Side-chain substitutions in a minibinder against a bacterial acetyltransferase

The target was [ribosomal protein bS18]-alanine N-acetyltransferase from an Acidobacteriota bacterium.

Target sequence: MISNCYFARLTVKDVPALQPLEDQVKLAFWGKENYRRFLEEYPDYFGCKAVLTTDSGKETLIGFFLARAICENLEILKLGVFPGYQRQGIGTALMQNAFAEGIQRGCSRCFLEVRKSNQTAIQFYYSHNFRIAGTRLNYYTDPVEDAWIMERPL

Starting minibinder sequence: NDDDLSAIIILFKSGGYYFLLVNLYDEDGDKLLRVMFMLDDDFSLEDDEEGWDNAFEDYPELLEEVKKAAEKHFGIKLKDSNITFKAKKYLN

In silico complex, binder last:
């Protein structure tokens, strides 16, 4: 009845697993020391991992998010799921975990930036009740591209 | 003391999938842990008010599976008397 996938707090011991995931899902590279600082030194930052447990008991990180809660604002900084595990509810679980933690921390609003060209991510955020709230011109590089700012109430 | 831990377990649906959100608290009411489990693809409820209201009566094995998963993954033993169940079609 419960699947072999669970979702729990991202900790510094998970950092070695994040770089391969960044490469596979083409997320911005942050390096191990930046992740360590965010997870150990800055209390406003937090994350969640999606963990798959095999029949042998081996645990594999298959997705994560990193977010920041400051005052009433929850900001999703990164969210990624390995390609072989996408569209199986893992992104949904990560997003719902972020909302629950943000609400507990006193947030009433969630926002993020996304490339205008990333239609798959935009549709995913629409399905989680985000709306376009603004534009940041030439926000991304390699290639240069505008970002949508998307937001929702919590 | 592990015997004094309390949990709120929320069954909810999002994006066509069912989840169990477990919030764990110490005896002072401070949040210790948040963990979430995904239910198998073959799990479903009647998607009406009665189906949600009766979810834990209709699926009493959910409690036992959460207790087993919490012990397996986090070494936490939950007492039934310290667990509150909620079933919500939407989490927020």
């Amino acid at each position: 009845m419960i699947s072999n996938c669970y979702f729990a707090r991202l900790t510094v011991k998970d950092v070695p697993a994040l770089q391969p995931l960044e490469d596979q899902v083409k997320l911005a590279f942050w390096g191990k020391e930046n992740y360590r600082r965010f997870l150990e030194e800055y209390p406003d930052y937090f994350g969640c991992k999606a963990v798959l447990t095999t029949d042998s008991g081996k645990e594999t990180l298959i997705g994560f998010f990193l977010a920041r809660a400051i005052c009433e604002n929850l900001e999703i900084l990164k969210l990624g799921v390995f390609p072989g595990y996408q569209r199986q509810g893992i992104g949904t679980a990560l997003m719902q975990n972020a909302f629950a933690e943000g609400i507990q921390r006193g947030c009433s609003r969630c926002f993020l930036e996304v490339r205008k060209s990333n239609q798959t991510a935009i549709q995913f955020y629409y399905s989680h009740n985000f709306r376009i709230a603004g534009t940041r011109l030439n926000y991304y590089t390699d290639p240069v591209e505008d970002a949508w700012i998307m937001e929702r109430p919590l | 003391n592990d015997d004094d831990l309390s949990a709120i377990i929320i069954l909810f649906k999002s994006g066509g999938y069912y989840f169990l959100l477990v919030n764990l608290y110490d005896e002072d009411g401070d949040k210790l842990l948040r963990v979430m489990f995904m239910l198998d693809d073959d799990f479903s409820l009647e998607d009406d008010e009665e189906g949600w209201d009766n979810a834990f009566e209709d699926y009493p094995e959910l409690l036992e599976e959460v207790k087993k998963a919490a012990e397996k993954h986090f070494g936490i033993k939950l007492k039934d008397s310290n667990i509150t169940f909620k079933a919500k079609k939407y989490l927020n």

All structures and binding changes described here were predicted by computer, not measured in the lab.

Step 1. Gly15Asn, in a binder loop, was predicted to be beneficial. Glycine had only grazed the target's Thr92, whereas asparagine hydrogen-bonded to its Ser127 and His128. Adding a polar side chain probably let the loop engage partners that had been out of reach. This variant became the working design.

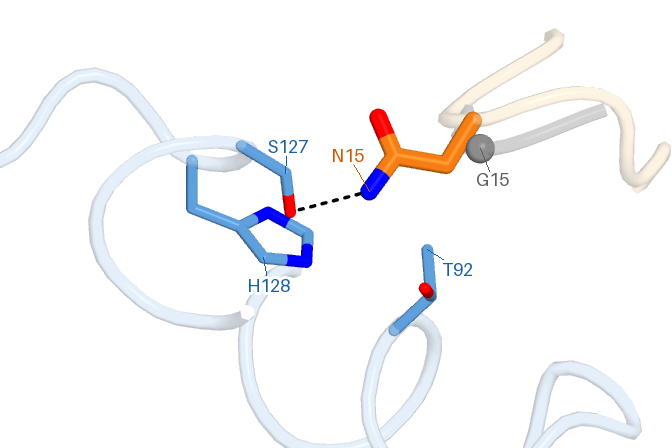
Gly15Asn, with the old residue in gray, the new one in orange, and target Thr92, Ser127 and His128 in blue. The close-ups each come from a single predicted structure, whose polar contacts are dashed; a bond that most other predictions lack is treated as absent in the text.

Step 2. Met38Tyr, on the binder's third strand, was strongly disfavored by the calculation and was dropped. The backbone hydrogen bonds to target Ser3 survived, but packing moved from target Gly89 to Ser3 and Gln88, with a new hydrogen bond to the Gln88 backbone. A rigid ring may have suited this spot less well than flexible methionine.

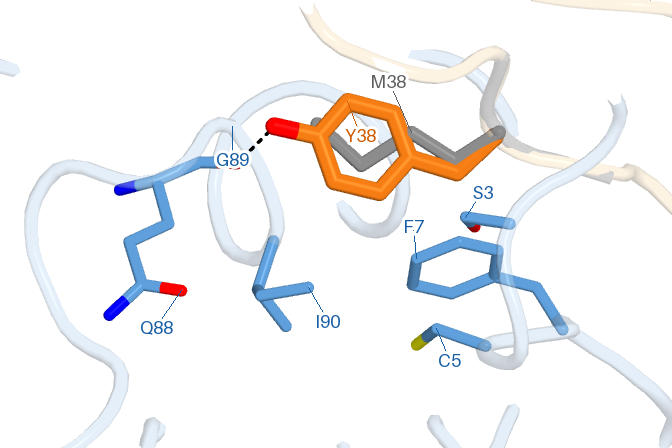
Met38Tyr beside target Ser3, Gln88 and Gly89.

Step 3. The loop substitution Asp40Gly was predicted to be neutral and was not kept. Glycine gave up a side-chain hydrogen bond to target Met1 and packing against Met1 and Ser3, but preserved the backbone-to-backbone bond with Met1. The side chain therefore seemed to contribute little.

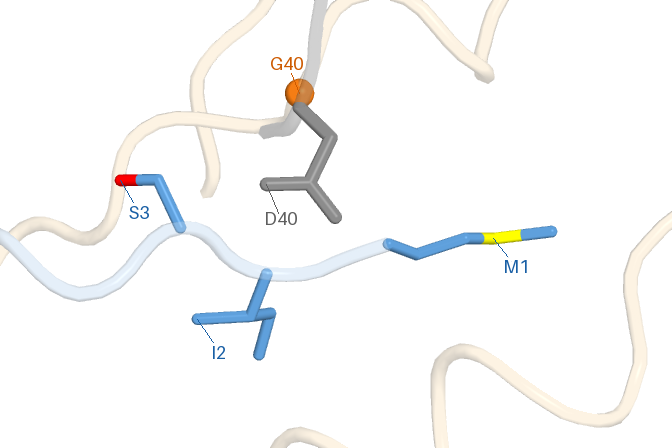
Asp40Gly with target Met1, Ile2 and Ser3.

Step 4. With Asn15Lys in the loop and Leu33Asp on the third strand, the modelled interface improved, and both were carried forward. Lysine lay against target Thr92, Ser127 and His128, replacing asparagine's hydrogen bonds with one to the Ser127 backbone. The binder's Leu33 had lacked a consistent partner, while the negatively charged aspartate formed a salt bridge with target Arg9. Elsewhere, binder Phe74 lost contact with the target.

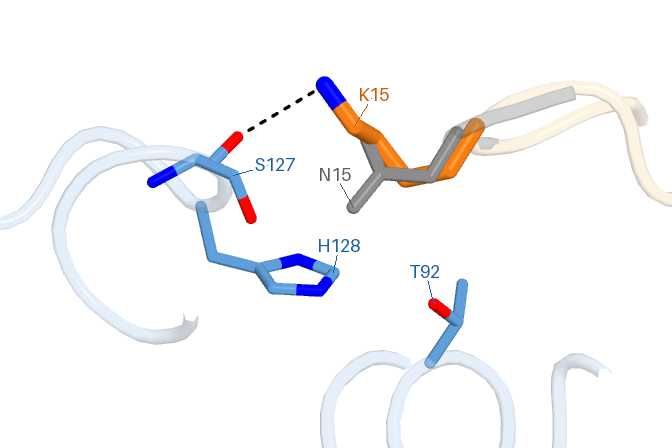
Asn15Lys near target Thr92, Ser127 and His128.

Step 5. Lys15Asn left the modelled interaction about as strong as before, so lysine stayed. Asparagine recovered its hydrogen bonds to target Ser127 and His128 in place of lysine's packing. Because this variant still carried Asp33, the comparison pointed to Leu33Asp as the main source of the previous gain.

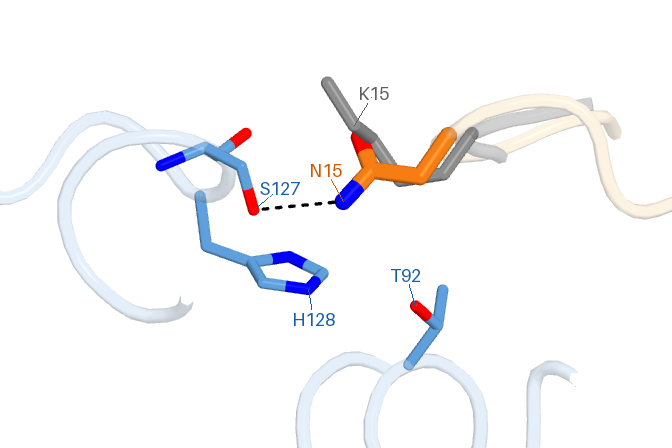
Lys15Asn with target Thr92, Ser127 and His128.

Step 6. Met36Tyr, on the third strand, made the modelled interface deteriorate sharply, and methionine was retained. Tyrosine kept the backbone pairing with target Phe7 and the packing against Phe7 and Asn97, but lost target Ala93. The binder's Phe12, Lys15 and Phe19 also lost contacts, suggesting that the bulky ring disturbed the surrounding fit.

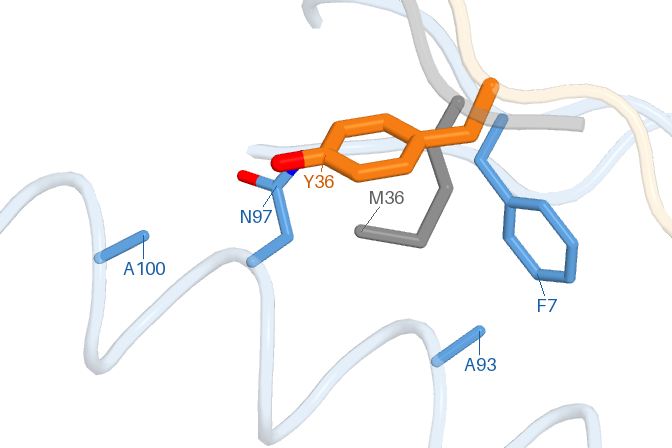
Met36Tyr among target Phe7, Ala93, Asn97 and Ala100.

Step 7. Phe37Tyr on the third strand and Val66Asp in the second helix were together predicted to be severely damaging, and were discarded. Both original residues had rested against target Ile2, and phenylalanine also against Tyr6. The variant could not be placed reliably, so its contacts were unknown. Bringing a hydroxyl and a charge into a hydrophobic patch was a plausible cause.

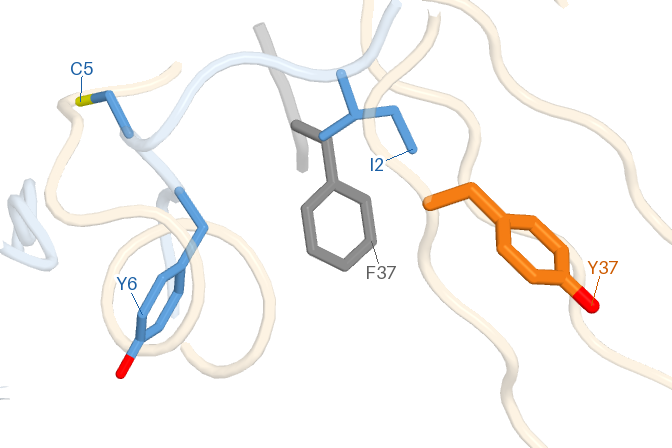
Phe37Tyr, laid onto the earlier design's pose, with target Ile2, Cys5 and Tyr6.

Step 8. Met36Pro, paired with Leu39Ile in the following loop, was heavily disfavored by the calculation, and neither was kept. Methionine had paired its backbone with target Phe7, and leucine had touched target Ile2. No trustworthy arrangement emerged for the variant. Proline lacks the backbone amide hydrogen used in strand pairing, which made it the likelier culprit, though it was not tested alone.

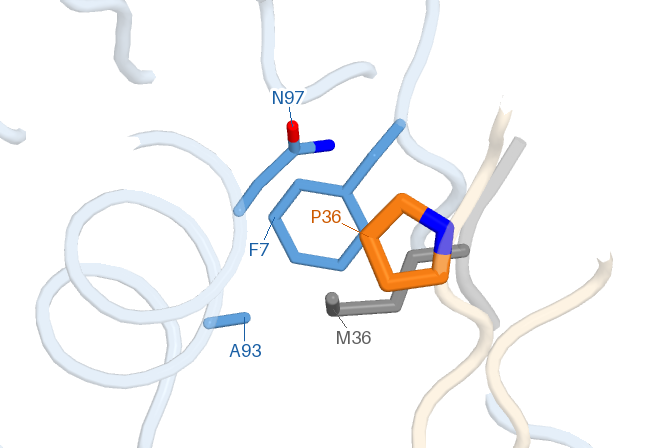
Met36Pro with target Phe7, Ala93 and Asn97.

Step 9. After Phe12Trp on the first strand and Val66Glu in the second helix, the modelled interaction got weaker, so the working design stood. Tryptophan met target Gln96 as phenylalanine had, but glutamate hardly reached target Ile2. The binder's Phe19 and Arg34 also lost some packing. As in step 7, a charge beside hydrophobic Ile2 may have been costly, although the substitutions were not separated.

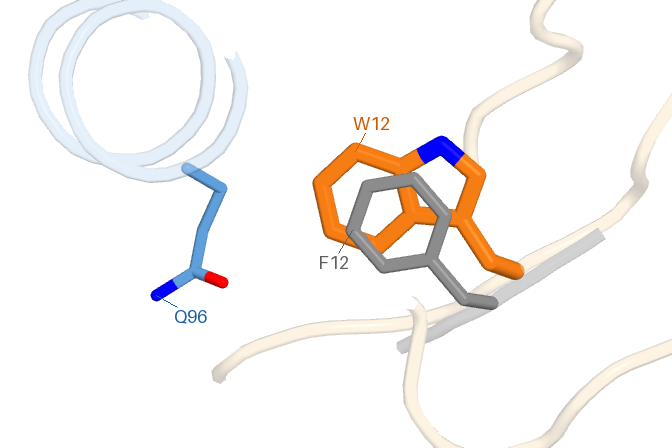
Phe12Trp next to target Gln96.

Step 10. Ala69Ser, in the second helix, was predicted to be tolerated without benefit and was left out. Both small side chains only brushed target Ile2, and the added hydroxyl found no hydrogen-bonding partner on the target.

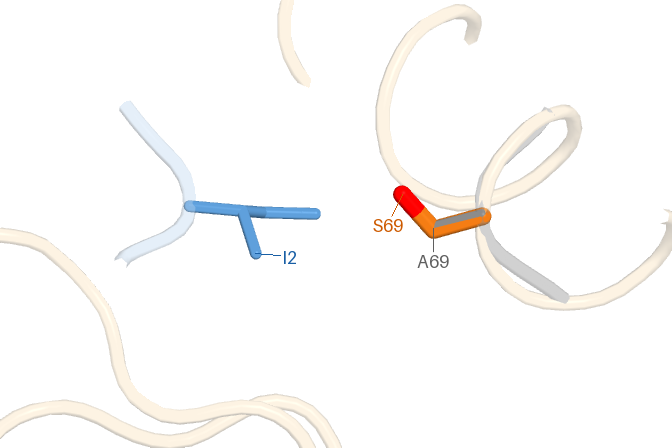
Ala69Ser near target Ile2.

Step 11. Lys31Tyr in a loop and Leu63Pro in the second helix were predicted to be advantageous, and both joined the working design. Lysine had formed a salt bridge with target Glu101 and a hydrogen bond with Gln104. Tyrosine hydrogen-bonded to Glu101 and maintained the packing against Gln104, while binder Met36 picked up target Gln96. Position 63 had no lasting target contact before or after, but proline can reshape a helix, so the credit could not be assigned to either substitution.

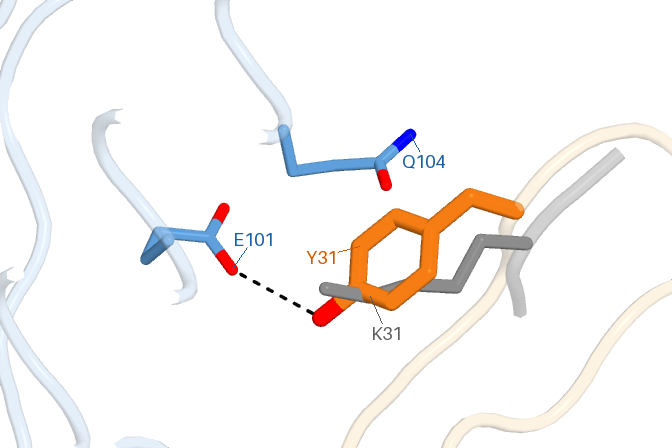
Lys31Tyr with target Glu101 and Gln104.

Step 12. Asp40Val in the loop and Glu65Asp in the second helix left the modelled interface about equally favorable, and neither was adopted. Valine reproduced aspartate's backbone bond to target Met1 and its packing against Met1 and Ser3. The shorter acid at position 65 lost a hydrogen bond to the target's Ile2 backbone and most of its contact with Met1 and Ile2, apparently at little cost.

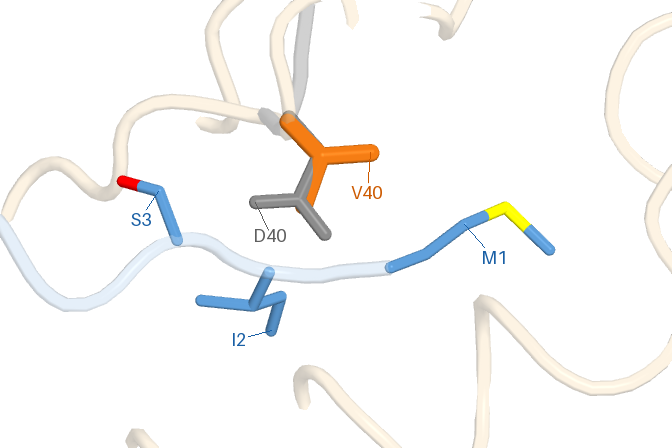
Asp40Val beside target Met1, Ile2 and Ser3.

Step 13. Phe12Ala was predicted to be neutral, and phenylalanine stayed. Removing the ring ended this position's packing against target Gln96. Either that contact mattered little, or new ones compensated, including one between binder Leu91 and the same glutamine.

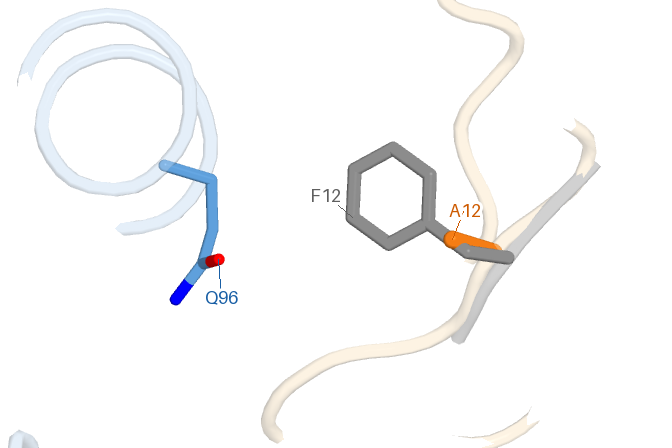
Phe12Ala with target Gln96.

Step 14. Met36Val with Leu39Trp weakened the modelled interaction, and the pair was set aside. Valine held on to target Phe7 but no longer reached Ala93, Gln96 or Asn97 on the target's helix. Tryptophan added contact with target Met1, while binder Leu20 and Val66 lost target Ile2. Both the shorter reach at 36 and the extra bulk at 39 could have contributed.

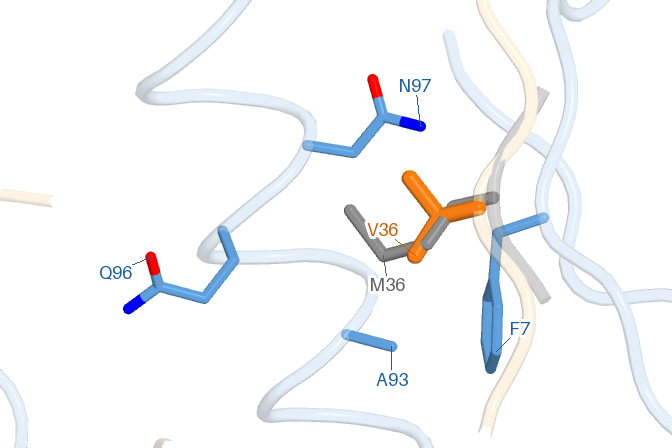
Met36Val among target Phe7, Ala93, Gln96 and Asn97.

Step 15. Phe19Asp on the second strand, combined with Met36Ile, was predicted to be highly damaging and was not carried forward. Phenylalanine had covered target Thr92 and Ala93, whereas aspartate made only glancing contact with Ala93. Isoleucine retained target Phe7 and Asn97 but lost Ala93 and Gln96. Together, they probably stripped hydrophobic cover from the target's helix and left a charge beside it.

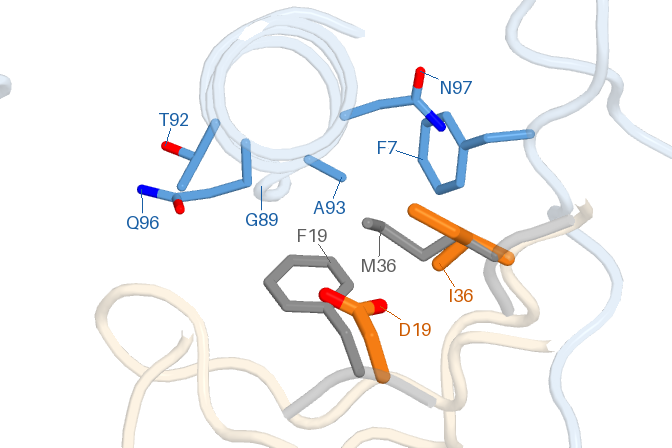
Met36Ile and Phe19Asp with target Phe7, Thr92, Ala93, Gln96 and Asn97.

Step 16. With the loop substitutions Tyr31Trp and Asp40Tyr, the modelled interface deteriorated, and both were dropped. Tryptophan hydrogen-bonded to target Gln104 instead of Glu101, and binder Arg34 lost its packing against target Ala100. The new tyrosine kept aspartate's contacts and added target Ile2. Losing the Glu101 bond may have mattered, but the contacts did not clearly explain the result.

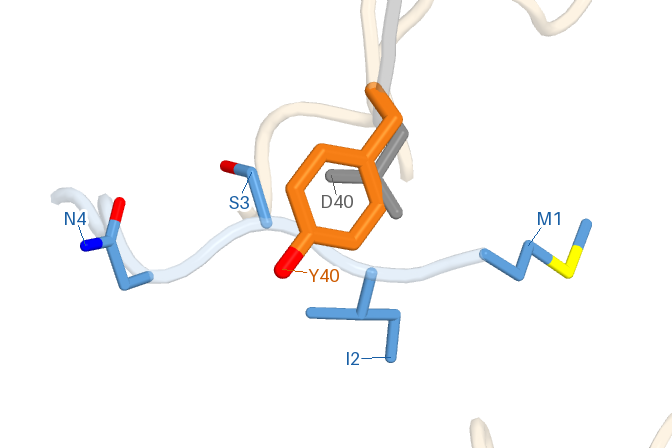
Asp40Tyr alongside target Met1, Ile2, Ser3 and Asn4.

Step 17. Met38Tyr together with Leu39Ile made the modelled interaction much weaker, leaving the working design unchanged. Tyrosine preserved the backbone pairing with target Ser3 and Cys5 and again bonded to the Gln88 backbone, while position 39 switched from target Ile2 to Met1. Contact with target Gly89 survived this time, so its loss could not explain both Tyr38 results. A poorly fitting ring remained a possible common cause.

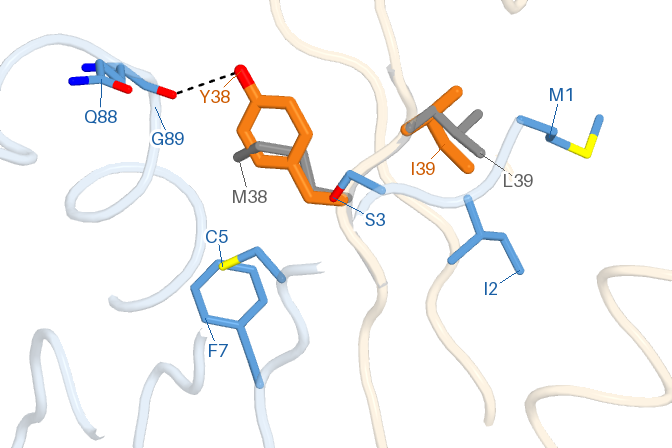
Met38Tyr and Leu39Ile with target Met1, Ile2, Ser3, Cys5, Gln88 and Gly89.

Step 18. Lys15Asn, now in the design carrying Tyr31 and Pro63, was predicted to be neutral, and lysine was kept. Hydrogen bonds to target Ser127 and His128 again replaced lysine's packing and its bond to the Ser127 backbone. The two ways of engaging this polar patch appeared interchangeable.

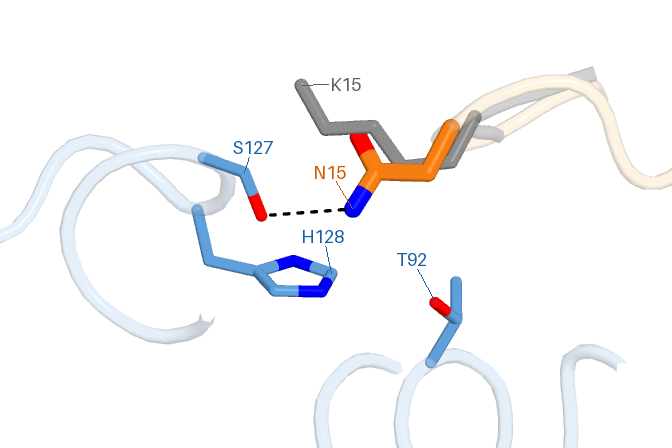
Lys15Asn beside target Thr92, Ser127 and His128.

The best design overall was the one from step 11, which differed from the start by Gly15Lys, Lys31Tyr, Leu33Asp and Leu63Pro. The calculation favored it over the starting design by a wide margin, and its interface was predicted with confidence.

Final sequence: NDDDLSAIIILFKSKGYYFLLVNLYDEDGDYLDRVMFMLDDDFSLEDDEEGWDNAFEDYPELPEEVKKAAEKHFGIKLKDSNITFKAKKYLN

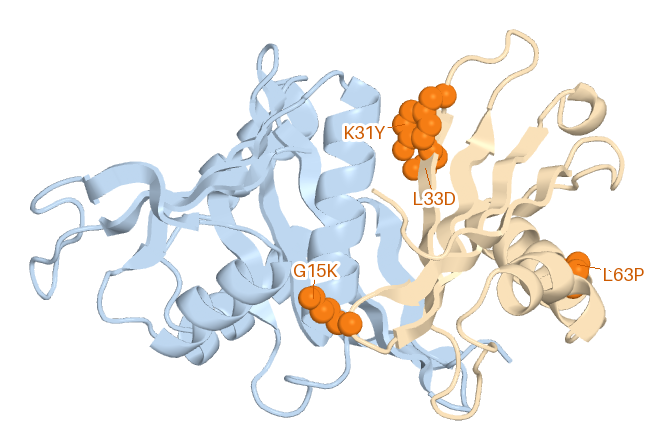
The whole final complex, with the target in pale blue, the binder in pale orange, and side chains that differ from the start as orange spheres.

For this target, the predictions favored a binder whose third strand and following loop paired with the target's N-terminal segment, through backbone hydrogen bonds from positions 36, 38 and 40. Flexible methionine was preferred at 36 and 38. At 36 it spanned target Phe7 and the neighboring helix, and every replacement that could be placed lost contact with Ala93. The favored designs also kept hydrophobic residues nearby, with binder Phe19 against target Thr92 and Ala93, and binder Phe37, Leu39 and Val66 around target Ile2.

Around that core, the predictions favored lysine or asparagine at 15 for target Ser127 and His128, and aspartate at 33 opposite target Arg9. Tyrosine at 31, beside target Glu101 and Gln104, was favored in combination with Pro63. Binder positions 12, 40, 65 and 69 tolerated the small side chains tried there.

The clearest thing to avoid, by these predictions, was tyrosine at 36 or 38. Proline or beta-branched residues at 36, acids at 19 or 66, and the bulky pair of Trp31 and Tyr40 were also disfavored, although that evidence came only from paired substitutions.